# Side-chain swaps in a nanobody against an ASCH domain-containing protein

The target, an ASCH domain-containing protein from Flavobacteriales: MKVLTLQIKRHFLEQILSGEKTDEFRDILPKNEKKYCKIVLHEDDNTYEVTEVVKYDAIRFFNGYKTDRPEVLIEIKNAFVDFEVDEEGVIEWEMEDGTIYPICCMVYQLGKVLERKNI

The starting nanobody, numbered sequentially rather than by an antibody scheme: EVQLVESGGGVVQPGRSLRLSCAASGFTFSDYYMHWVRQAPGKGLEWIGWIYDGVSTAYNPSLKSLVTISRDDSTNTLYLQMNSLRAEDTAIYYCARRADGGRFFGLDYWGKGTLVTVSS

Predicted complex (target, then binder):
């Protein structure tokens, strides 16, 4: 089983446990793209393609960094990249180093809670 | 109660610079992405940029040469520096907080905005 490890604020972890929050969103940035996926820009028509999504079976959420921190392991039902778009297409941003990158996130659709500790 | 209060708007002549401030309270400011967004009269919202820590920033490419976002976590204050202002930069300028684990534009709290009018 491949597990993605993430930090999360307690309020949102509680929403996951209550079933109120069913999707988790994480920004994709040039520096973390490899953790989530592979995105290719096709320069001939200026379109973005997701050529790979890294397959995780579950997310292990931690709330904080203490040894007795709340911890939840939860199933991933589905995962995909979602792009922010406007009338002109995919919205882009410019990083501090001048790199142009699409505004996008990973969407994890959450399933069953598999383990709970300290919560 | 989360509060965001913008200040620094006003009437300014074209070509001048202006620095806007956003005072944050009611949450751990340093833990959150903060955004600047503007709305020109009769137009939709236009995203300006975000800042996460003192060095991680990103900008709308059409505005990057004109703006700089910074933050001071010791005073819970977000800043927007704007240079070489033009009439088209006339807008209400908002600061906004991004929800943890939310989408890019999942901005859960907004200030009431500060009006910048660029006029000769």
């Amino acid at each position: 089983m491949k597990v993605l490890t993430l930090q999360i604020k307690r309020h949102f972890l509680e929403q996951i446990l209550s079933g109120e929050k069913t999707d988790e969103f994480r920004d994709i940035l040039p520096k973390n793209e490899k953790k989530y996926c592979k995105i290719v820009l096709h320069e001939d028509d200026n379109t973005y393609e997701v050529t790979e999504v890294v397959k995780y079976d579950a997310i292990r959420f931690f709330n904080g960094y203490k040894t007795d921190r709340p911890e939840v392991l939860i199933e991933i039902k589905n995962a995909f990249v979602d792009f922010e778009v406007d009338e002109e297409g995919v919205i882009e941003w410019e990083m501090e180093d001048g790199t142009i990158y699409p505004i996008c996130c990973m969407v994890y659709q959450l399933g069953k809670v598999l383990e709970r500790k300290n919560i | 109660e989360v509060q965001l209060v913008e200040s620094g708007g006003g009437v300014v002549q074209p070509g001048r610079s202006l620095r806007l401030s956003c005072a944050a309270s009611g949450f751990t400011f340093s833990d959150y992405y903060m955004h600047w967004v503007r709305q020109a009269p009769g137009k939709g919202l236009e995203w300006i940029g975000w800042i996460y820590d003192g060095v991680s920033t990103a900008y709308n490419p059409s505005l990057k040469s004109l703006v700089t976002i910074s933050r001071d976590d010791s005073t819970n204050t977000l800043y927007l520096q704007m240079n070489s202002l033009r009439a088209e930069d006339t807008a209400i300028y908002y600061c906004a907080r991004r929800a943890d684990g939310g989408r890019f534009f999942g901005l859960d709290y907004w200030g009431k905005g500060t009006l910048v009018t660029v006029s000769s």

All structures and binding changes here are computer predictions, not lab measurements.

## T57I and F104P

Q: What happens with T57I in CDR2 and F104P in CDR3?

A: The pair is predicted to be helpful, so this candidate becomes the reference, the design that new swaps build on and are compared with. Thr57 hydrogen-bonds to target Glu96, which Ile57 only grazes. Pro104 keeps the phenylalanine's contacts with target Trp93 and Ile103 and adds Cys105. The rigid proline may settle the loop, though this candidate cannot separate the two swaps.

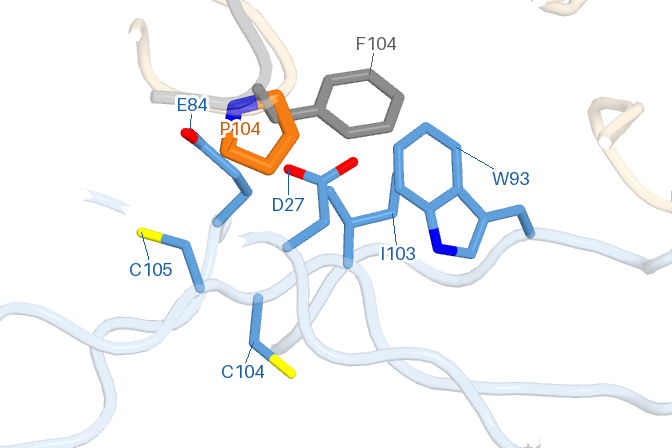
F104P, with the old side chain in gray, the new one in orange, and target residues including Trp93, Ile103 and Cys105 in blue. In every panel, a dashed line is a polar contact in that particular model; only those that persist from model to model count as bonds in the text.

## D100E

Q: Does lengthening a CDR3 acid with D100E matter?

A: It is predicted to be harmless but no gain, and the reference stays. Both acids rest against target Lys9 and Phe12 and form a salt bridge with Lys9, so the extra carbon seems to add little.

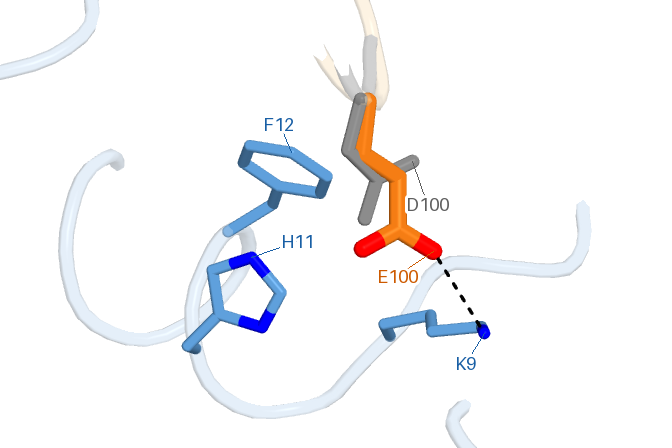
D100E beside target Lys9, His11 and Phe12.

## F105L

Q: What does F105L do in CDR3?

A: This swap is predicted to be helpful and is kept. Leucine touches the same target residues as phenylalanine: Glu84, Trp93 and Ile103. Elsewhere, binder Ile57 settles against target Glu96. The smaller hydrophobic side chain may fit more easily, but its own contacts do not explain the gain.

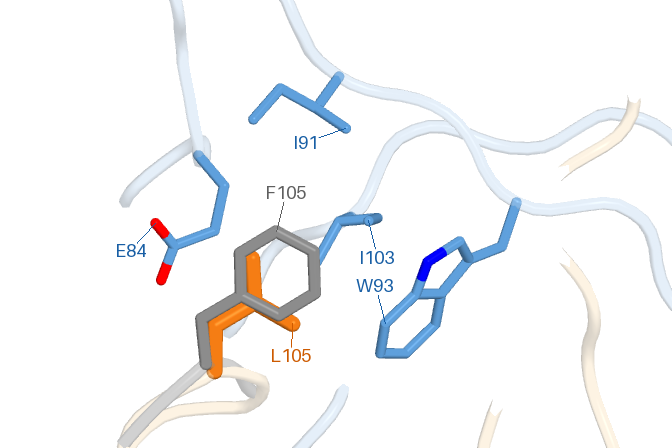
F105L with target Glu84, Ile91, Trp93 and Ile103.

## R98K and D100E

Q: How do two charge-preserving CDR3 swaps, R98K and D100E, fare together?

A: They are predicted to be helpful, and both join the reference. Lys98 retains the salt bridge to target Asp27, while Glu100 lies against target Lys9 and Phe12 without the earlier salt bridge. New hydrogen bonds link binder Ser56 to target Lys31, and the backbones of binder Ile57 and target Glu96. Since D100E alone changes little, Lys98 may be responsible, but it is not tested separately.

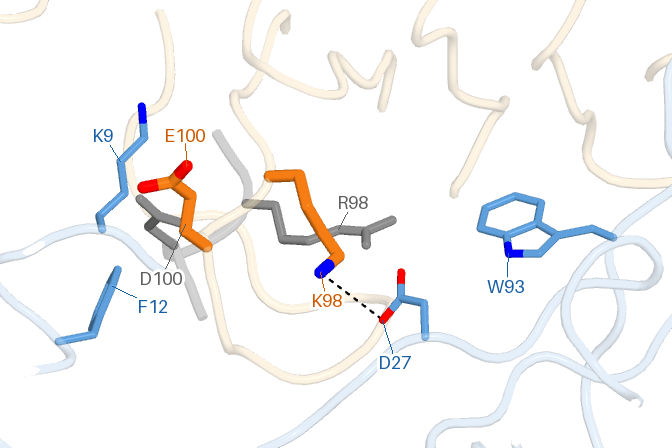
R98K and D100E with target Lys9, Phe12, Asp27 and Trp93.

## G102M and R103S

Q: What about G102M and R103S, in the middle of CDR3?

A: This candidate is predicted to be very harmful and is dropped. Met102, like the glycine, only skims the target. Arg103 lies against target Phe25 and pairs with Asp82, and the short, neutral serine does neither. That loss is a plausible cause, although giving up glycine's flexibility could also matter.

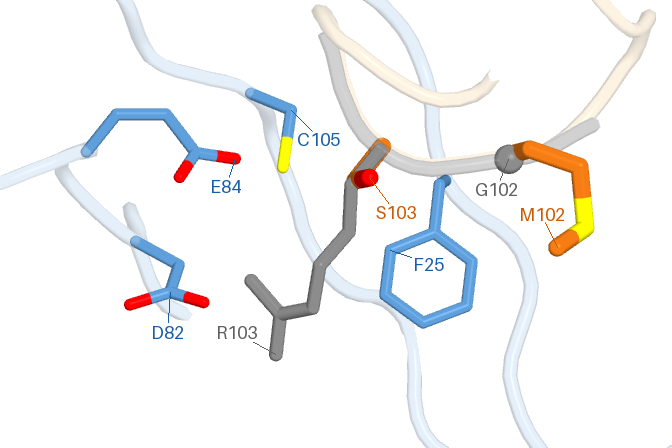
G102M and R103S near target Phe25, Asp82, Glu84 and Cys105.

## A58Y and E100A

Q: What comes of combining A58Y in CDR2 with E100A in CDR3?

A: Together they are predicted to be strongly harmful, so neither is kept. Tyr58 adds target Leu29 to alanine's contacts with Trp93 and Met95, but neighboring binder residues Ser56 and Ile57 lose their hydrogen bonds. Ala100 still touches target Phe12 but no longer reaches Lys9. Crowding in CDR2, loss of the acid, or both could be at work.

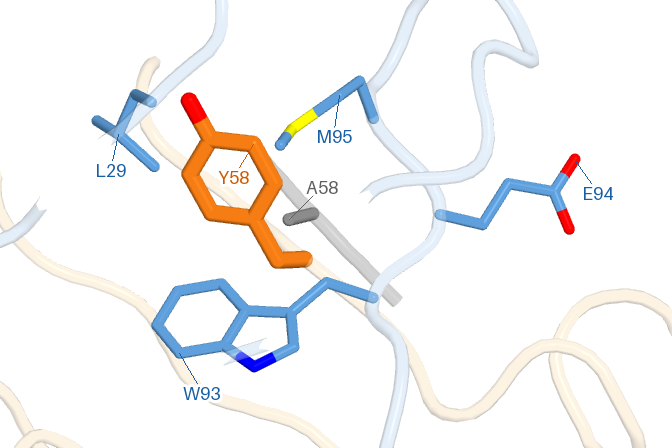
A58Y beside target Leu29, Trp93, Glu94 and Met95.

## P104F

Q: What if P104F restores the original CDR3 phenylalanine?

A: The reversal is predicted to be very harmful, and proline stays. In the reference, Pro104 nestles against target Asp27, Ile103, Cys104 and Cys105. Phenylalanine gains target Trp93 and a backbone hydrogen bond to Asp27, but leaves both cysteines. Binder Ile57 also loses its backbone bond to target Glu96. This lone swap suggests that proline's compact ring suits the site.

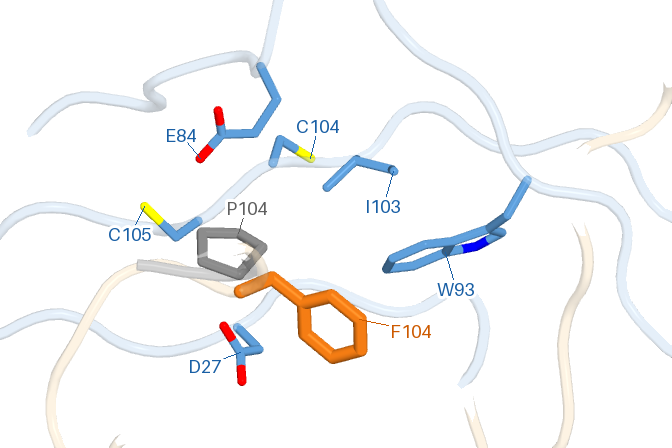
P104F among target Asp27, Trp93, Ile103, Cys104 and Cys105.

## S56D and A99Y

Q: How does the design respond to S56D in CDR2 and A99Y in CDR3?

A: The combination is predicted to be helpful and becomes the reference. Asp56 turns serine's hydrogen bond with target Lys31 into a salt bridge. Tyr99 reaches target Phe12, where alanine has no lasting contact. Charge pairing and aromatic packing are both reasonable explanations, and either could carry the gain.

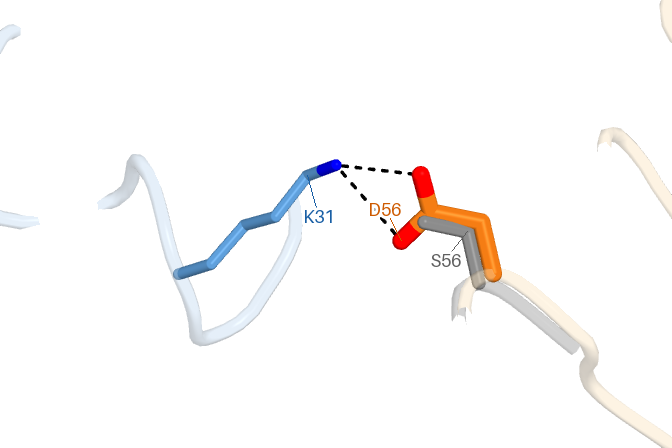
S56D next to target Lys31.

## E100D and P104H

Q: What do E100D and P104H do to CDR3?

A: They are predicted to be severely harmful and are discarded. The shorter Asp100 loses the salt bridge to target Lys9 and only brushes Phe12. His104 hydrogen-bonds to target Glu84 but gives up proline's contact with Asp27. Aspartate and glutamate perform alike in an earlier candidate, which casts suspicion on the histidine without proving it responsible.

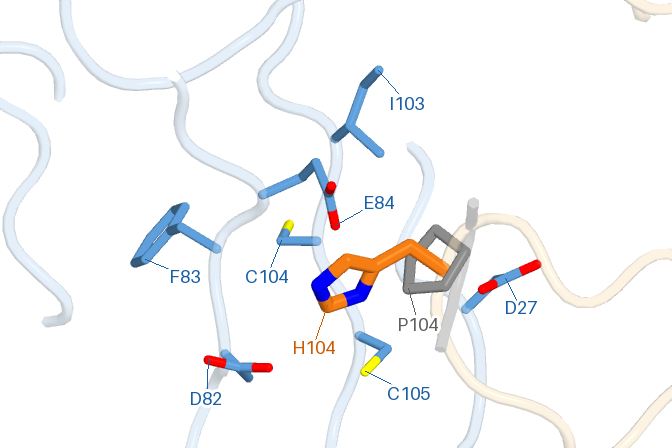
P104H with target Asp27, Glu84, Ile103, Cys104 and Cys105.

## Y33A

Q: Does removing a CDR1 ring with Y33A change anything?

A: The swap is predicted to be harmless, with no advantage, so the reference keeps Tyr33. Neither residue holds a contact with the target. Binder Trp50 loses touch with target Met95, apparently at little cost.

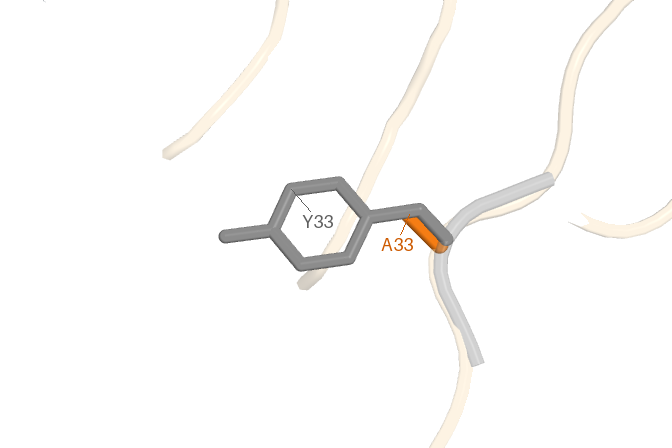
Y33A, with no target residue close enough to draw.

## Y99R

Q: What happens when Y99R puts a positive charge in CDR3?

A: It is predicted to be harmful, and tyrosine remains. Tyr99 leans on target Phe12, whereas arginine finds no stable partner. This suggests that the aromatic contact contributes in its own right.

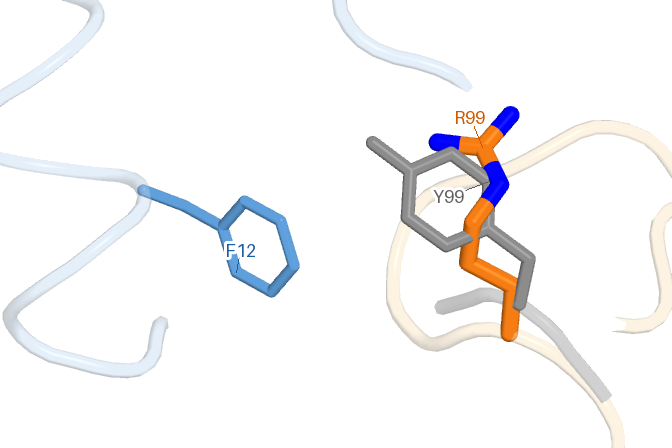
Y99R beside target Phe12.

## P104V

Q: How does valine compare with the CDR3 proline in P104V?

A: Valine is predicted to be harmful and is not adopted. It keeps target Asp27, Ile103 and both cysteines but loses Glu84. The setback is milder than with phenylalanine, perhaps because valine approximates proline's size while lacking its backbone constraint.

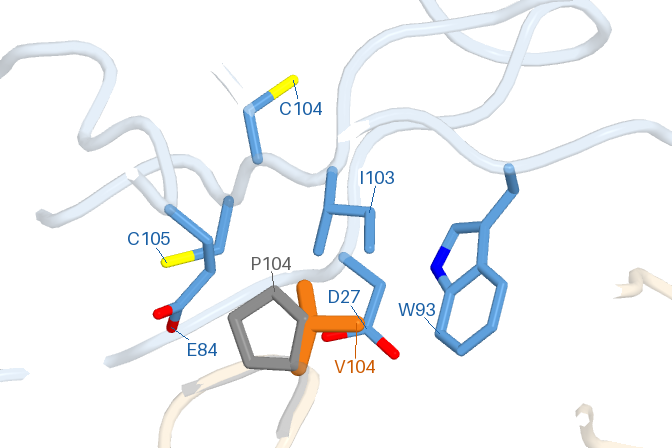
P104V among target Asp27, Glu84, Ile103, Cys104 and Cys105.

## Y33H

Q: What about a different CDR1 ring, Y33H?

A: The prediction is neutral, leaving the reference unchanged. Histidine, like tyrosine, makes no persistent target contact, and binder Trp50 again lets go of target Met95 without evident penalty.

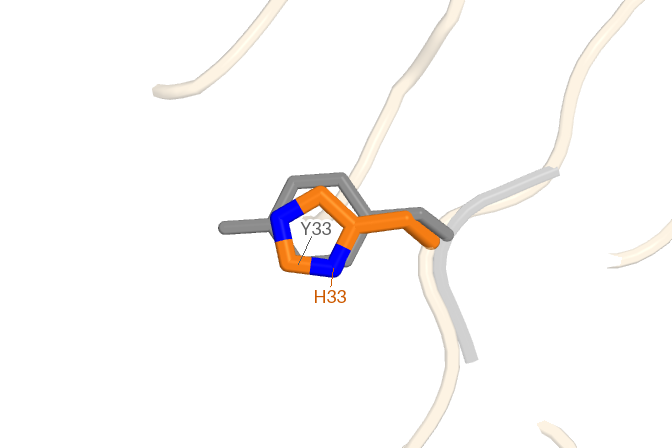
Y33H, with no target residue near enough to show.

## Y33A and A58G

Q: What if Y33A in CDR1 comes with A58G in CDR2?

A: This pair is predicted to be helpful, and both swaps carry forward. Position 33 still makes no steady contact. Ala58 presses on target Trp93 and Met95, while Gly58 only grazes Trp93 and Glu94.

The surrounding contacts shift. Binder Trp47 and Trp50 gain target Ile103, and binder Tyr32 meets target Lys9. In exchange, Trp50 leaves target Leu29 and Met95, and binder Ile57 loses its backbone bond. Because Y33A alone is neutral on the same reference, glycine probably drives the gain, perhaps by making room for the surfaces to resettle.

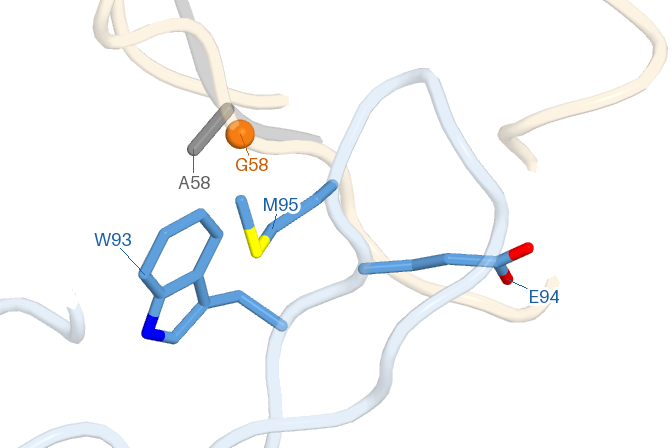
A58G beside target Trp93, Glu94 and Met95.

## G58S

Q: How does G58S fare at that same CDR2 position?

A: Serine is predicted to be very harmful, so glycine stays. Ser58 restores packing against target Trp93 and Met95, but binder Trp47 and Trp50 lose target Ile103, and binder Tyr52 loses its hydrogen bond to target Asp27. Even a small side chain here appears to gain local contact at the expense of the wider fit.

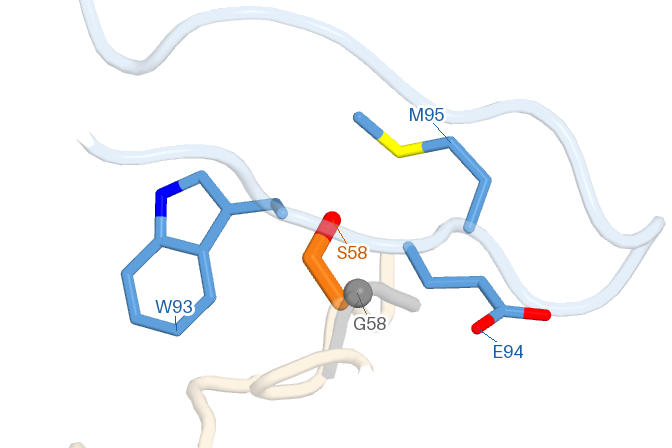
G58S with target Trp93, Glu94 and Met95.

## D53Y

Q: What does trading a CDR2 acid for a ring, D53Y, do?

A: It is predicted to be harmless but no improvement, and is left out. Asp53 only brushes target Lys31, and tyrosine makes no lasting contact, so little seems to depend on this position.

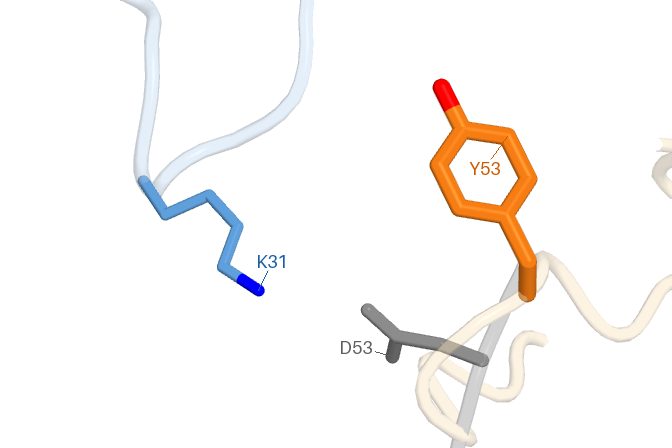
D53Y near target Lys31.

## The resulting design

The best design is the candidate that adds Y33A and A58G: EVQLVESGGGVVQPGRSLRLSCAASGFTFSDYAMHWVRQAPGKGLEWIGWIYDGVDIGYNPSLKSLVTISRDDSTNTLYLQMNSLRAEDTAIYYCARKYEGGRPLGLDYWGKGTLVTVSS

It carries Y33A, S56D, T57I, A58G, R98K, A99Y, D100E, F104P and F105L. It is predicted to be far better than the start, with a confidently modelled interface.

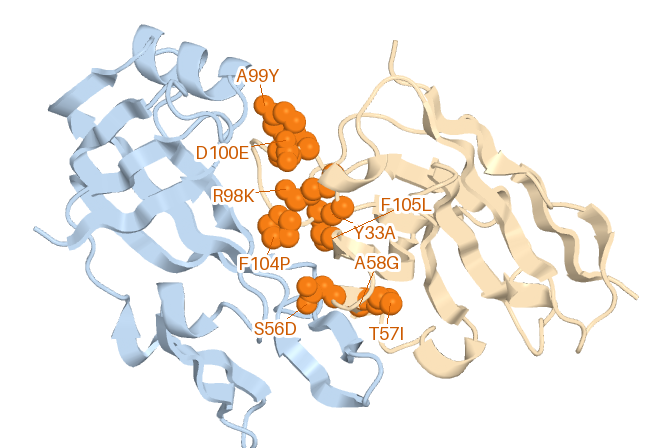
The whole final complex, with the target in pale blue, the binder in pale orange, and side chains that differ from the start as orange spheres.

## What this target wants from a binder

The predictions favor complementary charges. Binder Lys98, Arg103 and Lys64 pair with target Asp27, Asp82 and Glu94, respectively, while binder Asp56 and Glu100 meet target Lys31 and Lys9.

They also favor hydrophobic side chains of particular shapes: proline at binder position 104 against target Ile103 and the two cysteines, leucine at 105 beside it, and an aromatic ring at 99 against target Phe12. Binder Trp47, Trp50 and Pro61 cover target Trp93, and binder Tyr59 pairs backbones with target Glu94, although no swap tests these four. Glycine at binder position 58 seems to leave room for that arrangement.

The predictions argue against adding a side chain at binder position 58, replacing Pro104, trading Tyr99 for arginine, or making G102M and R103S together. Binder positions 33 and 53 offer little on their own among the swaps tried.